# Shaping a nanobody against a NIPSNAP family protein

An arginine projecting from a beta strand marked the site on the target, a NIPSNAP family containing protein. Around this positive charge, strands, helices and a loop offered hydrophobic side chains and exposed backbone.

Target sequence: MKTIQLRTYTIVDGEFDAFLEWWKEWMPRVRAAAGFGIEFAYAVRESNQFVWAVSIEGDEAAFLELESTYMASEGRAEAFAGVPQRVAVSKVGFVEALA

Starting nanobody: QVQLVESGGGLVQAGGSLRLSCAASGRIFSDNDMGWFRQAPGKEREIVGAINSFYGKTYYADSVRGRVTISRDYAQNTVYLQMNSLKPEDTAVYYCAASEESIGDISRLESIADYWGQGTQVTVSS

Backbone model:
């Protein structure tokens, strides 16, 4: 069973390229080390949005438990150390893959 | 569906301290913004403090400046409000709130809050 969390960000105006550089440098490695897979990641420049999804092999409860461990992890702390706030609004939620 | 349950309220003397807890259950994500509000008799509900978990940013109302600290324990799905140097003016019902969205200006949490607790009474005697 795979649980997928969709992540939709609106990026602070003027910060899009810096956000993408940071994301590419850190998120694939840090998420993988924490036990997440990345399903996709799209930069939607026309609307200043970044849309991506992370997943685990497990149910929603397993996902939420791993997420809480990730939030406290040294890897995440290192990735976010000294990083200015570039995400203005975010929304996350579980989704079902249809295609 | 998320449930928020506050605890830790009570009667305390002026100058004292209390730590409020808000236990979250259900489908709560670590990214969800959380915060504390209060409502005194005859007054409108006001923000006390809030935390944006994505960047770890906090906001505090001027009325509690320097006297409160908000923190979040992700393993326990609990947000805390440490209150020090309490004044009679702090007497109120304190509410925990959470939002499915996360916003950069966390001082606006009330406008987007999706979930509210039932509240816990804090009474500060002179």
């Amino acid at each position: 069973m795979k649980t997928i969390q969709l992540r939709t960000y609106t990026i602070v105006d003027g910060e899009f390229d810096a956000f993408l550089e940071w994301w590419k440098e850190w998120m694939p490695r840090v998420r993988a080390a924490a036990g997440f897979g990345i399903e996709f990641a799209y930069a939607v420049r026309e609307s200043n949005q970044f849309v991506w999804a992370v997943s685990i092999e497990g149910d929603e409860a397993a996902f939420l438990e791993l997420e809480s461990t990730y939030m406290a992890s040294e890897g995440r702390a290192e990735a976010f150390a000294g990083v200015p706030q570039r995400v203005a609004v975010s929304k996350v939620g579980f989704v079902e893959a249809l295609a | 569906q998320v449930q928020l349950v506050e605890s830790g309220g009570g009667l305390v003397q002026a100058g004292g301290s209390l730590r409020l807890s808000c236990a979250a259950s259900g489908r709560i994500f670590s990214d969800n913004d959380m915060g504390w509000f209060r409502q005194a008799p005859g007054k409108e509900r006001e923000i006390v403090g809030a935390i944006n978990s994505f960047y770890g940013k906090t906001y505090y109302a001027d009325s509690v400046r320097g006297r409160v600290t908000i923190s979040r324990d992700y393993a326990q799905n609990t947000v805390y409000l440490q209150m020090n140097s309490l004044k009679p003016e702090d007497t109120a019902v304190y509410y925990c709130a959470a939002s499915e969205e996360s916003i950069g200006d966390i001082s606006r949490l009330e406008s987007i809050a999706d979930y509210w607790g039932q509240g816990t009474q804090v009474t500060v005697s002179s």

Every structure and every effect on binding described here came from computation, not experiment. Each round mutated the reference, meaning the best design so far, and only improvements were carried forward. Residues are numbered sequentially along each chain, not by an antibody scheme.

## Round 1: Asp31Glu and Tyr55Phe

Binder Asp31, in the CDR1 loop, formed a salt bridge with target Arg7 and touched Val92. Tyr55, in CDR2, lay against target Phe80, Gln85 and Val87 and hydrogen-bonded to the backbone of Arg86 and Val87. With both mutations, the nanobody was predicted to bind far less readily.

Glu31 kept the salt bridge but traded target Val92 for Met71, while Phe55 lost the hydrogen bonds and target Phe80. The missing hydroxyl was a plausible cause, though it was not tested alone.

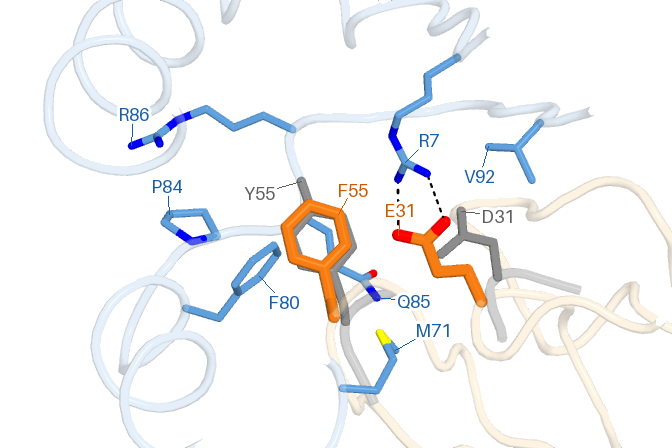
Tyr55Phe and Asp31Glu, with old side chains in gray, new ones in orange, and target residues including Arg7, Phe80 and Arg86 in blue. In every panel, a dashed line is a polar contact in that particular model; the text follows the consensus of the predictions, so the two can differ.

## Round 2: Tyr55Thr

Tyr55Thr replaced the ring beside target Phe80 and Val87 with a short polar side chain. Modeling suggested that the binder lost affinity. Thr55 reached only target Gln85, its hydroxyl apparently held too far from the loop backbone.

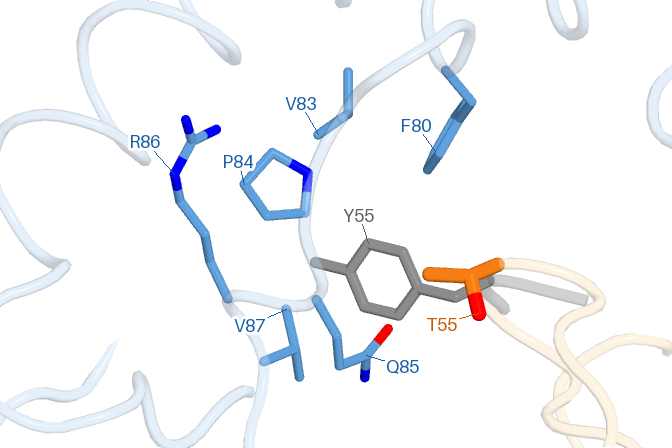
Tyr55Thr beside target Phe80, Gln85, Arg86 and Val87.

## Round 3: Ile106Val

Ile106, in CDR3, had no lasting contact with the target. The Ile106Val variant was predicted to bind about as tightly as the reference. Valine made no stable contact either, which probably explained the indifference.

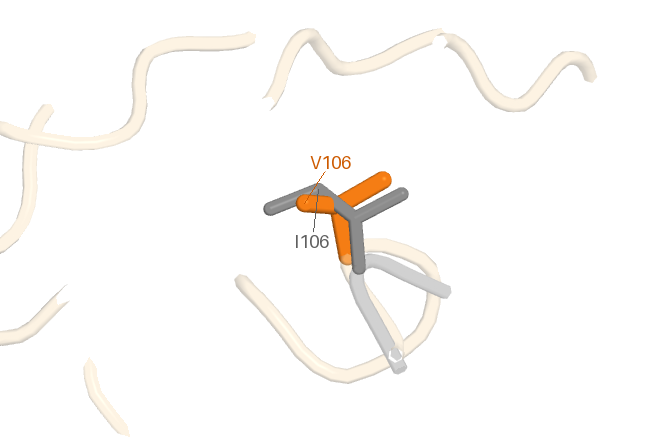
Ile106Val, with no target residue near enough to draw.

## Round 4: Arg27Phe and Phe29Tyr

Binder Arg27 paired with target Glu60 and touched Phe94, while binder Phe29 nestled against target Leu64, Val92, Gly93 and Phe94. Together, the mutations made a poorer predicted binder.

Phe27 touched both of the arginine's partners but could not form a salt bridge. Tyr29 kept its packing and added a hydrogen bond to the target's Phe94 backbone. Losing the charge pair may have outweighed that addition.

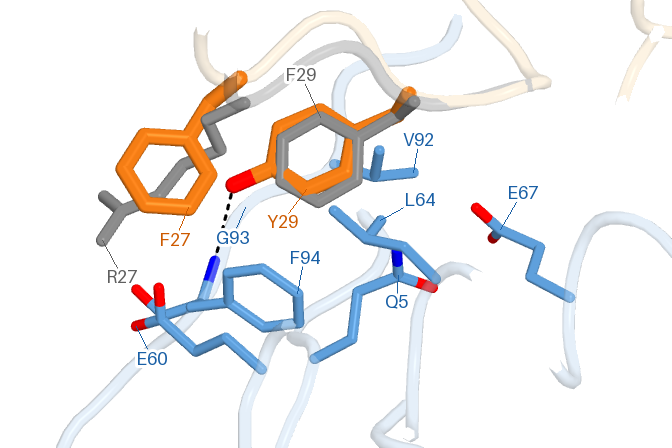
Phe29Tyr and Arg27Phe near target Glu60, Leu64 and Phe94.

## Round 5: Ser30Leu and Asp31Glu

Binder Ser30 touched target Glu67 and Met71, with a backbone hydrogen bond to Glu67, and Asp31 paired with target Arg7. After both mutations, the computed affinity was about the same.

Leu30 lost the hydrogen bond but reached target Ser68, and Glu31 kept the salt bridge. Glutamate's apparent tolerance here pointed toward Tyr55Phe as the main liability in round 1.

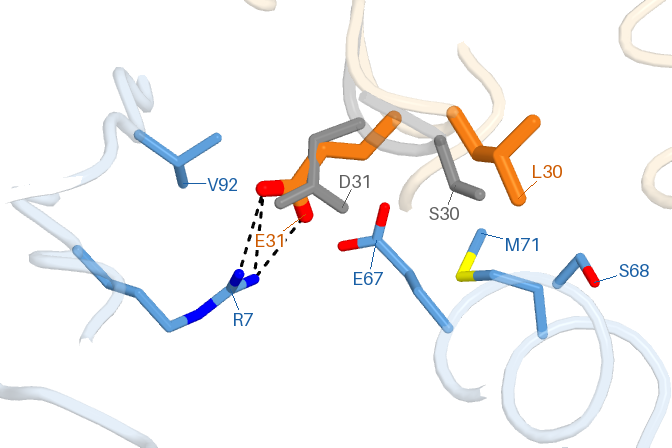
Ser30Leu and Asp31Glu near target Arg7, Glu67, Ser68 and Met71.

## Round 6: Ile28Thr and Asp31Ile

Binder Ile28 only grazed target Leu64, whereas Asp31 engaged target Arg7 and Val92. The double mutant was expected to bind far less readily.

Neither new residue held a stable contact. Binder Arg27 also let go of target Glu60 and Phe94, and binder Phe29 of target Leu64. Removing the acid opposite Arg7 may have loosened CDR1 as a whole.

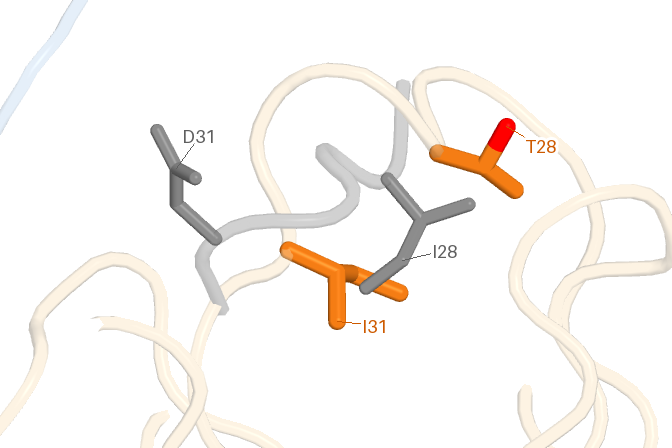
Asp31Ile and Ile28Thr, with the old binder overlaid on the new pose and no target residue near enough to draw.

## Round 7: Phe54Tyr

Phe54, in CDR2, rested on target Tyr9, Phe80 and Val87 and made a backbone hydrogen bond to Arg76. Modeling suggested that the binder retained its affinity upon Phe54Tyr. All these contacts persisted, so the pocket seemed to accept a hydroxyl without rewarding it.

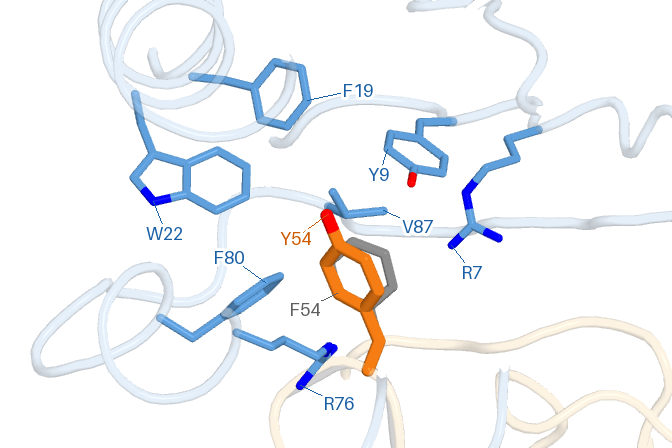
Phe54Tyr among target Tyr9, Arg76, Phe80 and Val87.

## Round 8: Asp31His and Ser53Val

Binder Asp31 bridged to target Arg7, and binder Ser53 brushed target Met71 and Arg76. This variant was predicted to bind less tightly than the reference.

Val53 remained peripheral. His31 touched target Val92 but lacked the salt bridge, and binder Phe29 lost target Leu64, Val92 and Gly93. As in round 6, the acid seemed to help seat its neighbors.

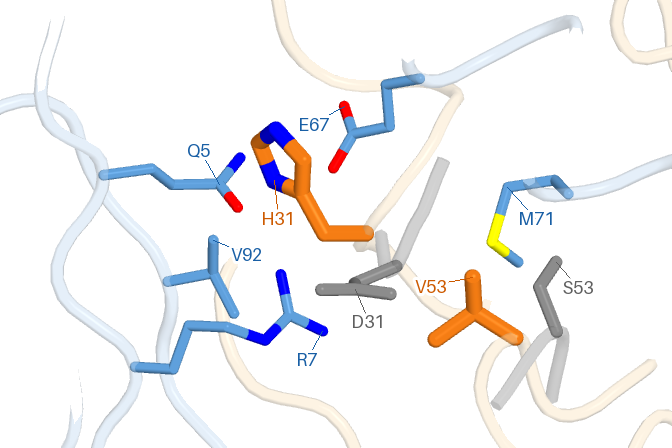
Asp31His and Ser53Val near target Arg7, Met71 and Val92.

## Round 9: Gly104Leu

Gly104, in CDR3, shared a main-chain hydrogen bond with target Ala88. Relative to the reference, Gly104Leu made a better predicted binder and was carried forward.

Leu104 preserved the bond and packed against target Gln85 and Ala88. It probably helped by covering surface that glycine, lacking a side chain, had left open.

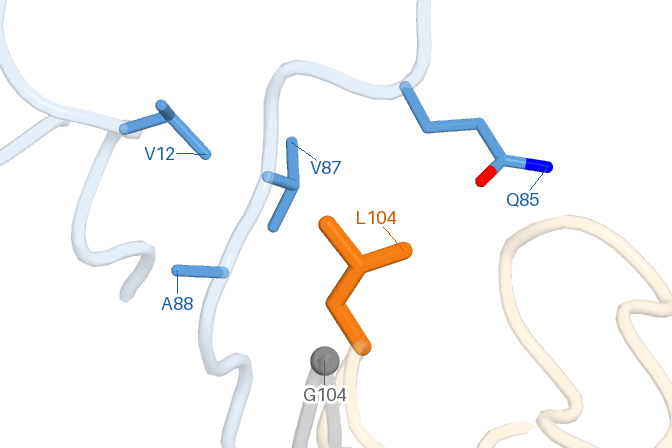
Gly104Leu beside target Val12, Gln85, Val87 and Ala88.

## Round 10: Tyr55Ile

Tyr55Ile put a branched hydrocarbon where tyrosine had bonded to the target's Arg86 and Val87 backbone. The computed affinity was lower. Ile55 touched only target Gln85. Binder Asn52 and Phe54 also gained contact with that glutamine, apparently without making up the loss.

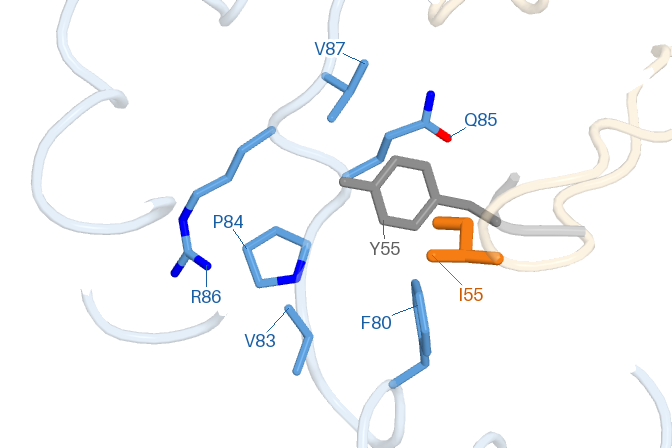
Tyr55Ile beside target Phe80, Gln85, Arg86 and Val87.

## Round 11: Phe29Val and Leu104Phe

Binder Phe29 covered the patch around target Leu64 and Phe94, and Leu104 lay on target Gln85 and Ala88. With these mutations, the nanobody was predicted to bind far less readily.

Val29 lost target Leu64 and Gly93, while Phe104 kept its backbone bond to Ala88 but no longer packed there. Binder Ser30 lost its hydrogen bond, Ile103 left target Val89, and Glu101 shifted from target Lys91 to Val89. Either size change could have unsettled the fit.

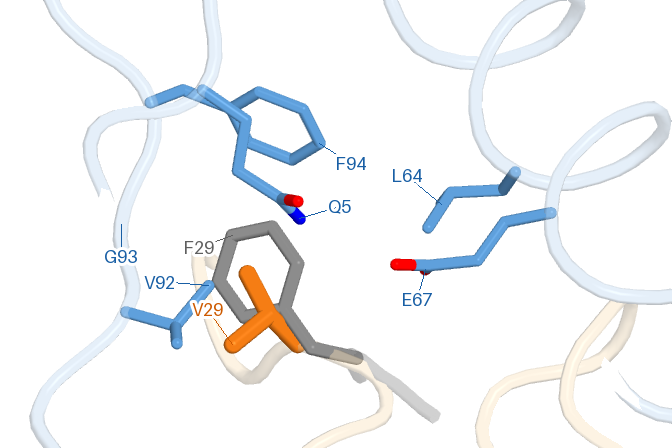
Phe29Val near target Leu64, Val92, Gly93 and Phe94.

## Round 12: Tyr55Leu

Binder Tyr55 spanned target Phe80 and the loop from Gln85 to Val87. Modeling suggested a loss of affinity upon Tyr55Leu.

Leu55 retained Phe80 and Gln85 but lost Val87 and the hydrogen bonds. Binder Asn52 and Phe54 again met Gln85, and Phe54 left target Tyr9. Hydrophobic bulk alone seemed insufficient.

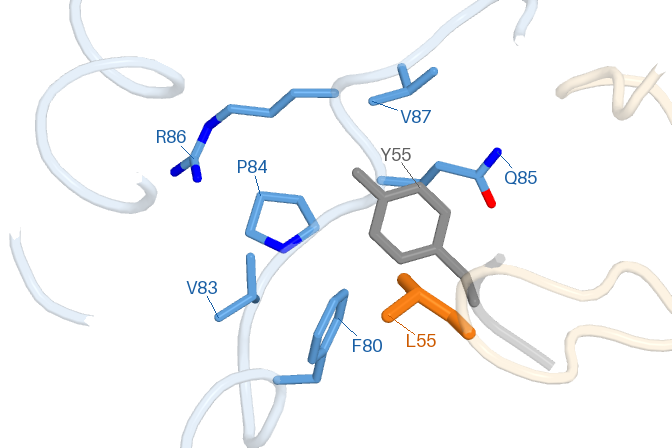
Tyr55Leu beside target Phe80, Gln85 and Val87.

## Round 13: Ile103Tyr

Ile103, in CDR3, leaned on target Val89. The Ile103Tyr variant was predicted to bind less tightly than the reference. Tyrosine touched the same valine, so the contacts did not explain the decline.

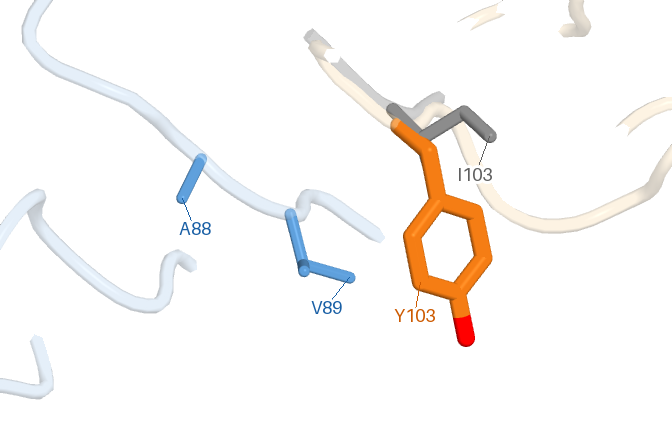
Ile103Tyr beside target Ala88 and Val89.

## Round 14: Phe29His and Ser107Lys

Binder Phe29 contacted target Leu64, Val92, Gly93 and Phe94, while Ser107, in CDR3, had no regular target partner. The pair of mutations made a better predicted binder, and both entered the reference.

His29 kept the packing and added a hydrogen bond to target Gln5, whereas Lys107 made no lasting contact. A polar ring plausibly suited this hydrophobic patch with its polar edge, although neither mutation was tested alone.

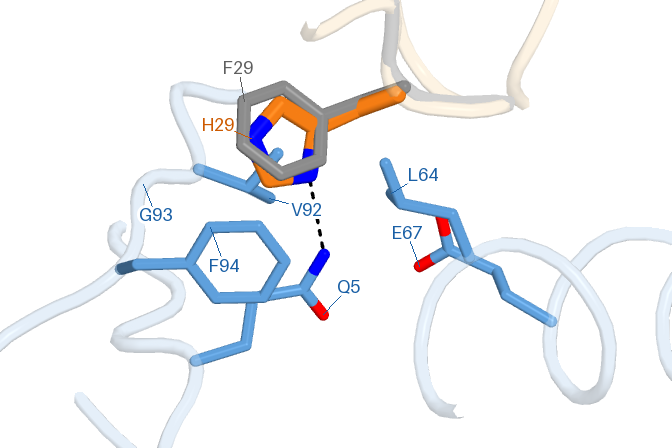
Phe29His among target Gln5, Leu64, Val92 and Phe94.

## Round 15: Glu101Ile

Glu101, in CDR3, lay against target Lys91. After Glu101Ile, the computed affinity was essentially unchanged, and glutamate stayed. Isoleucine touched the same lysine, suggesting that this contact depended little on charge.

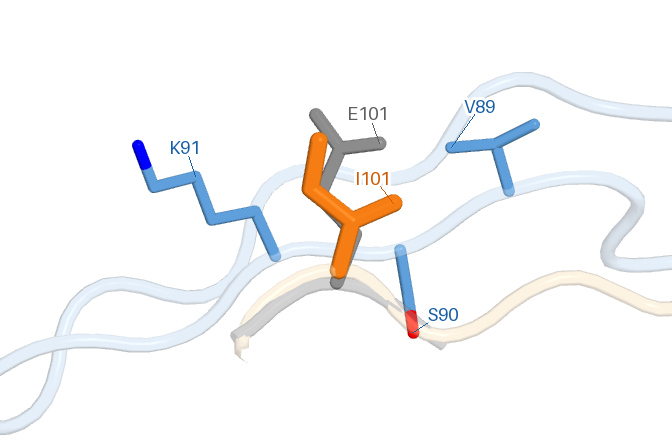
Glu101Ile beside target Val89, Ser90 and Lys91.

## Round 16: Asp33Thr

Asp33, in CDR1, made no persistent target contact. With Asp33Thr, the nanobody was predicted to bind more readily and became the reference.

Thr33 also lacked a stable contact, but binder Asp31 gained a hydrogen bond to target Ser90, and binder Glu101 reached target Val89. The benefit was probably indirect, perhaps through a small adjustment of the loops.

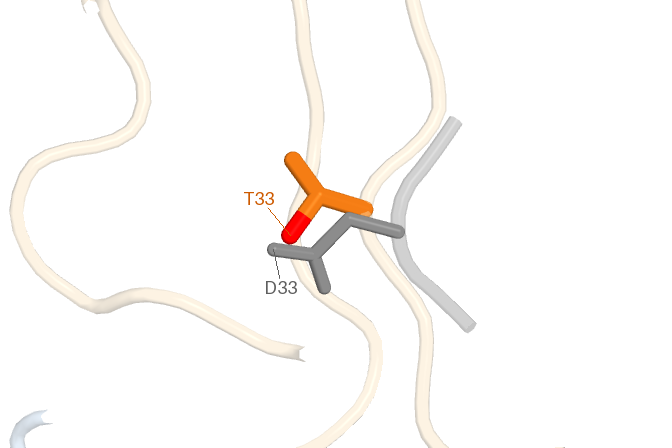
Asp33Thr, with no target residue near enough to draw.

## Round 17: Phe54Leu

Binder Phe54 now touched target Ser90 as well as Tyr9, Phe80 and Val87. Modeling suggested that Phe54Leu cost affinity. Leucine kept the backbone bond to target Arg76 but lost Tyr9 and Ser90. Since tyrosine had been tolerated, the pocket appeared to prefer an aromatic ring.

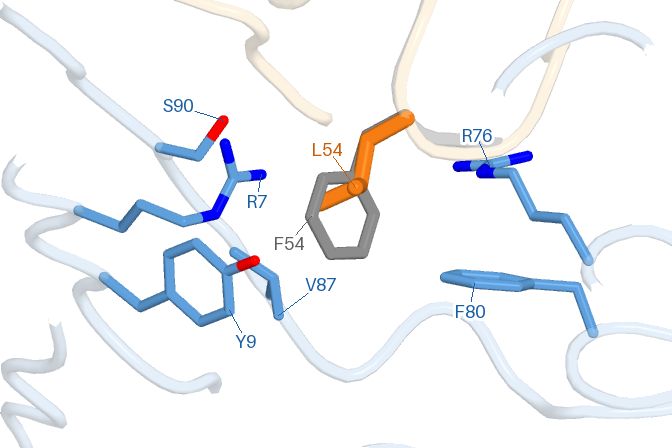
Phe54Leu among target Tyr9, Phe80, Val87 and Ser90.

## The final design and what the target favored

The best design emerged from round 16: QVQLVESGGGLVQAGGSLRLSCAASGRIHSDNTMGWFRQAPGKEREIVGAINSFYGKTYYADSVRGRVTISRDYAQNTVYLQMNSLKPEDTAVYYCAASEESILDIKRLESIADYWGQGTQVTVSS

It carried Phe29His, Asp33Thr, Gly104Leu and Ser107Lys. Its predicted binding was far better than that of the starting nanobody, and its interface was modeled with confidence.

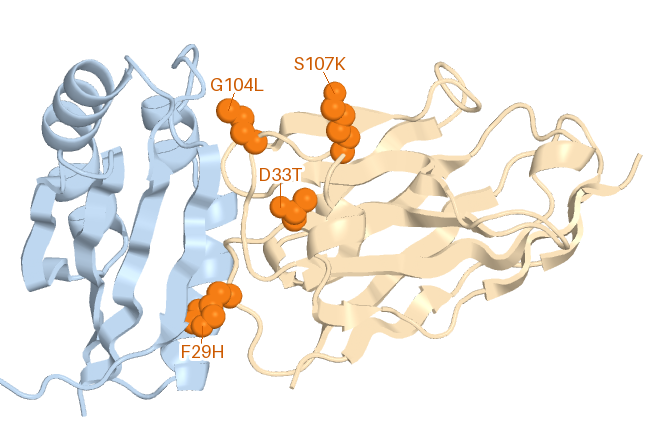
The final complex, with the target pale blue, the binder pale orange and the mutated side chains as orange spheres.

In CDR1, the predictions favored an acid at binder position 31 facing target Arg7, arginine at 27 facing Glu60, and a ring at 29, with histidine able to bond to Gln5. These preferences were inferred from paired mutations, whereas threonine at 33 beat aspartate on its own.

In CDR2, they favored an aromatic residue at 54 against target Tyr9 and Phe80, and tyrosine at 55 to reach the loop backbone. In CDR3, they favored isoleucine at 103 and leucine at 104, alongside main-chain pairing with target Ala88 and Ser90.

The changes to avoid, by the same predictions, were removing either salt bridge, replacing Tyr55, exchanging the rings at 29 or 54 for smaller aliphatic side chains, and placing tyrosine at 103.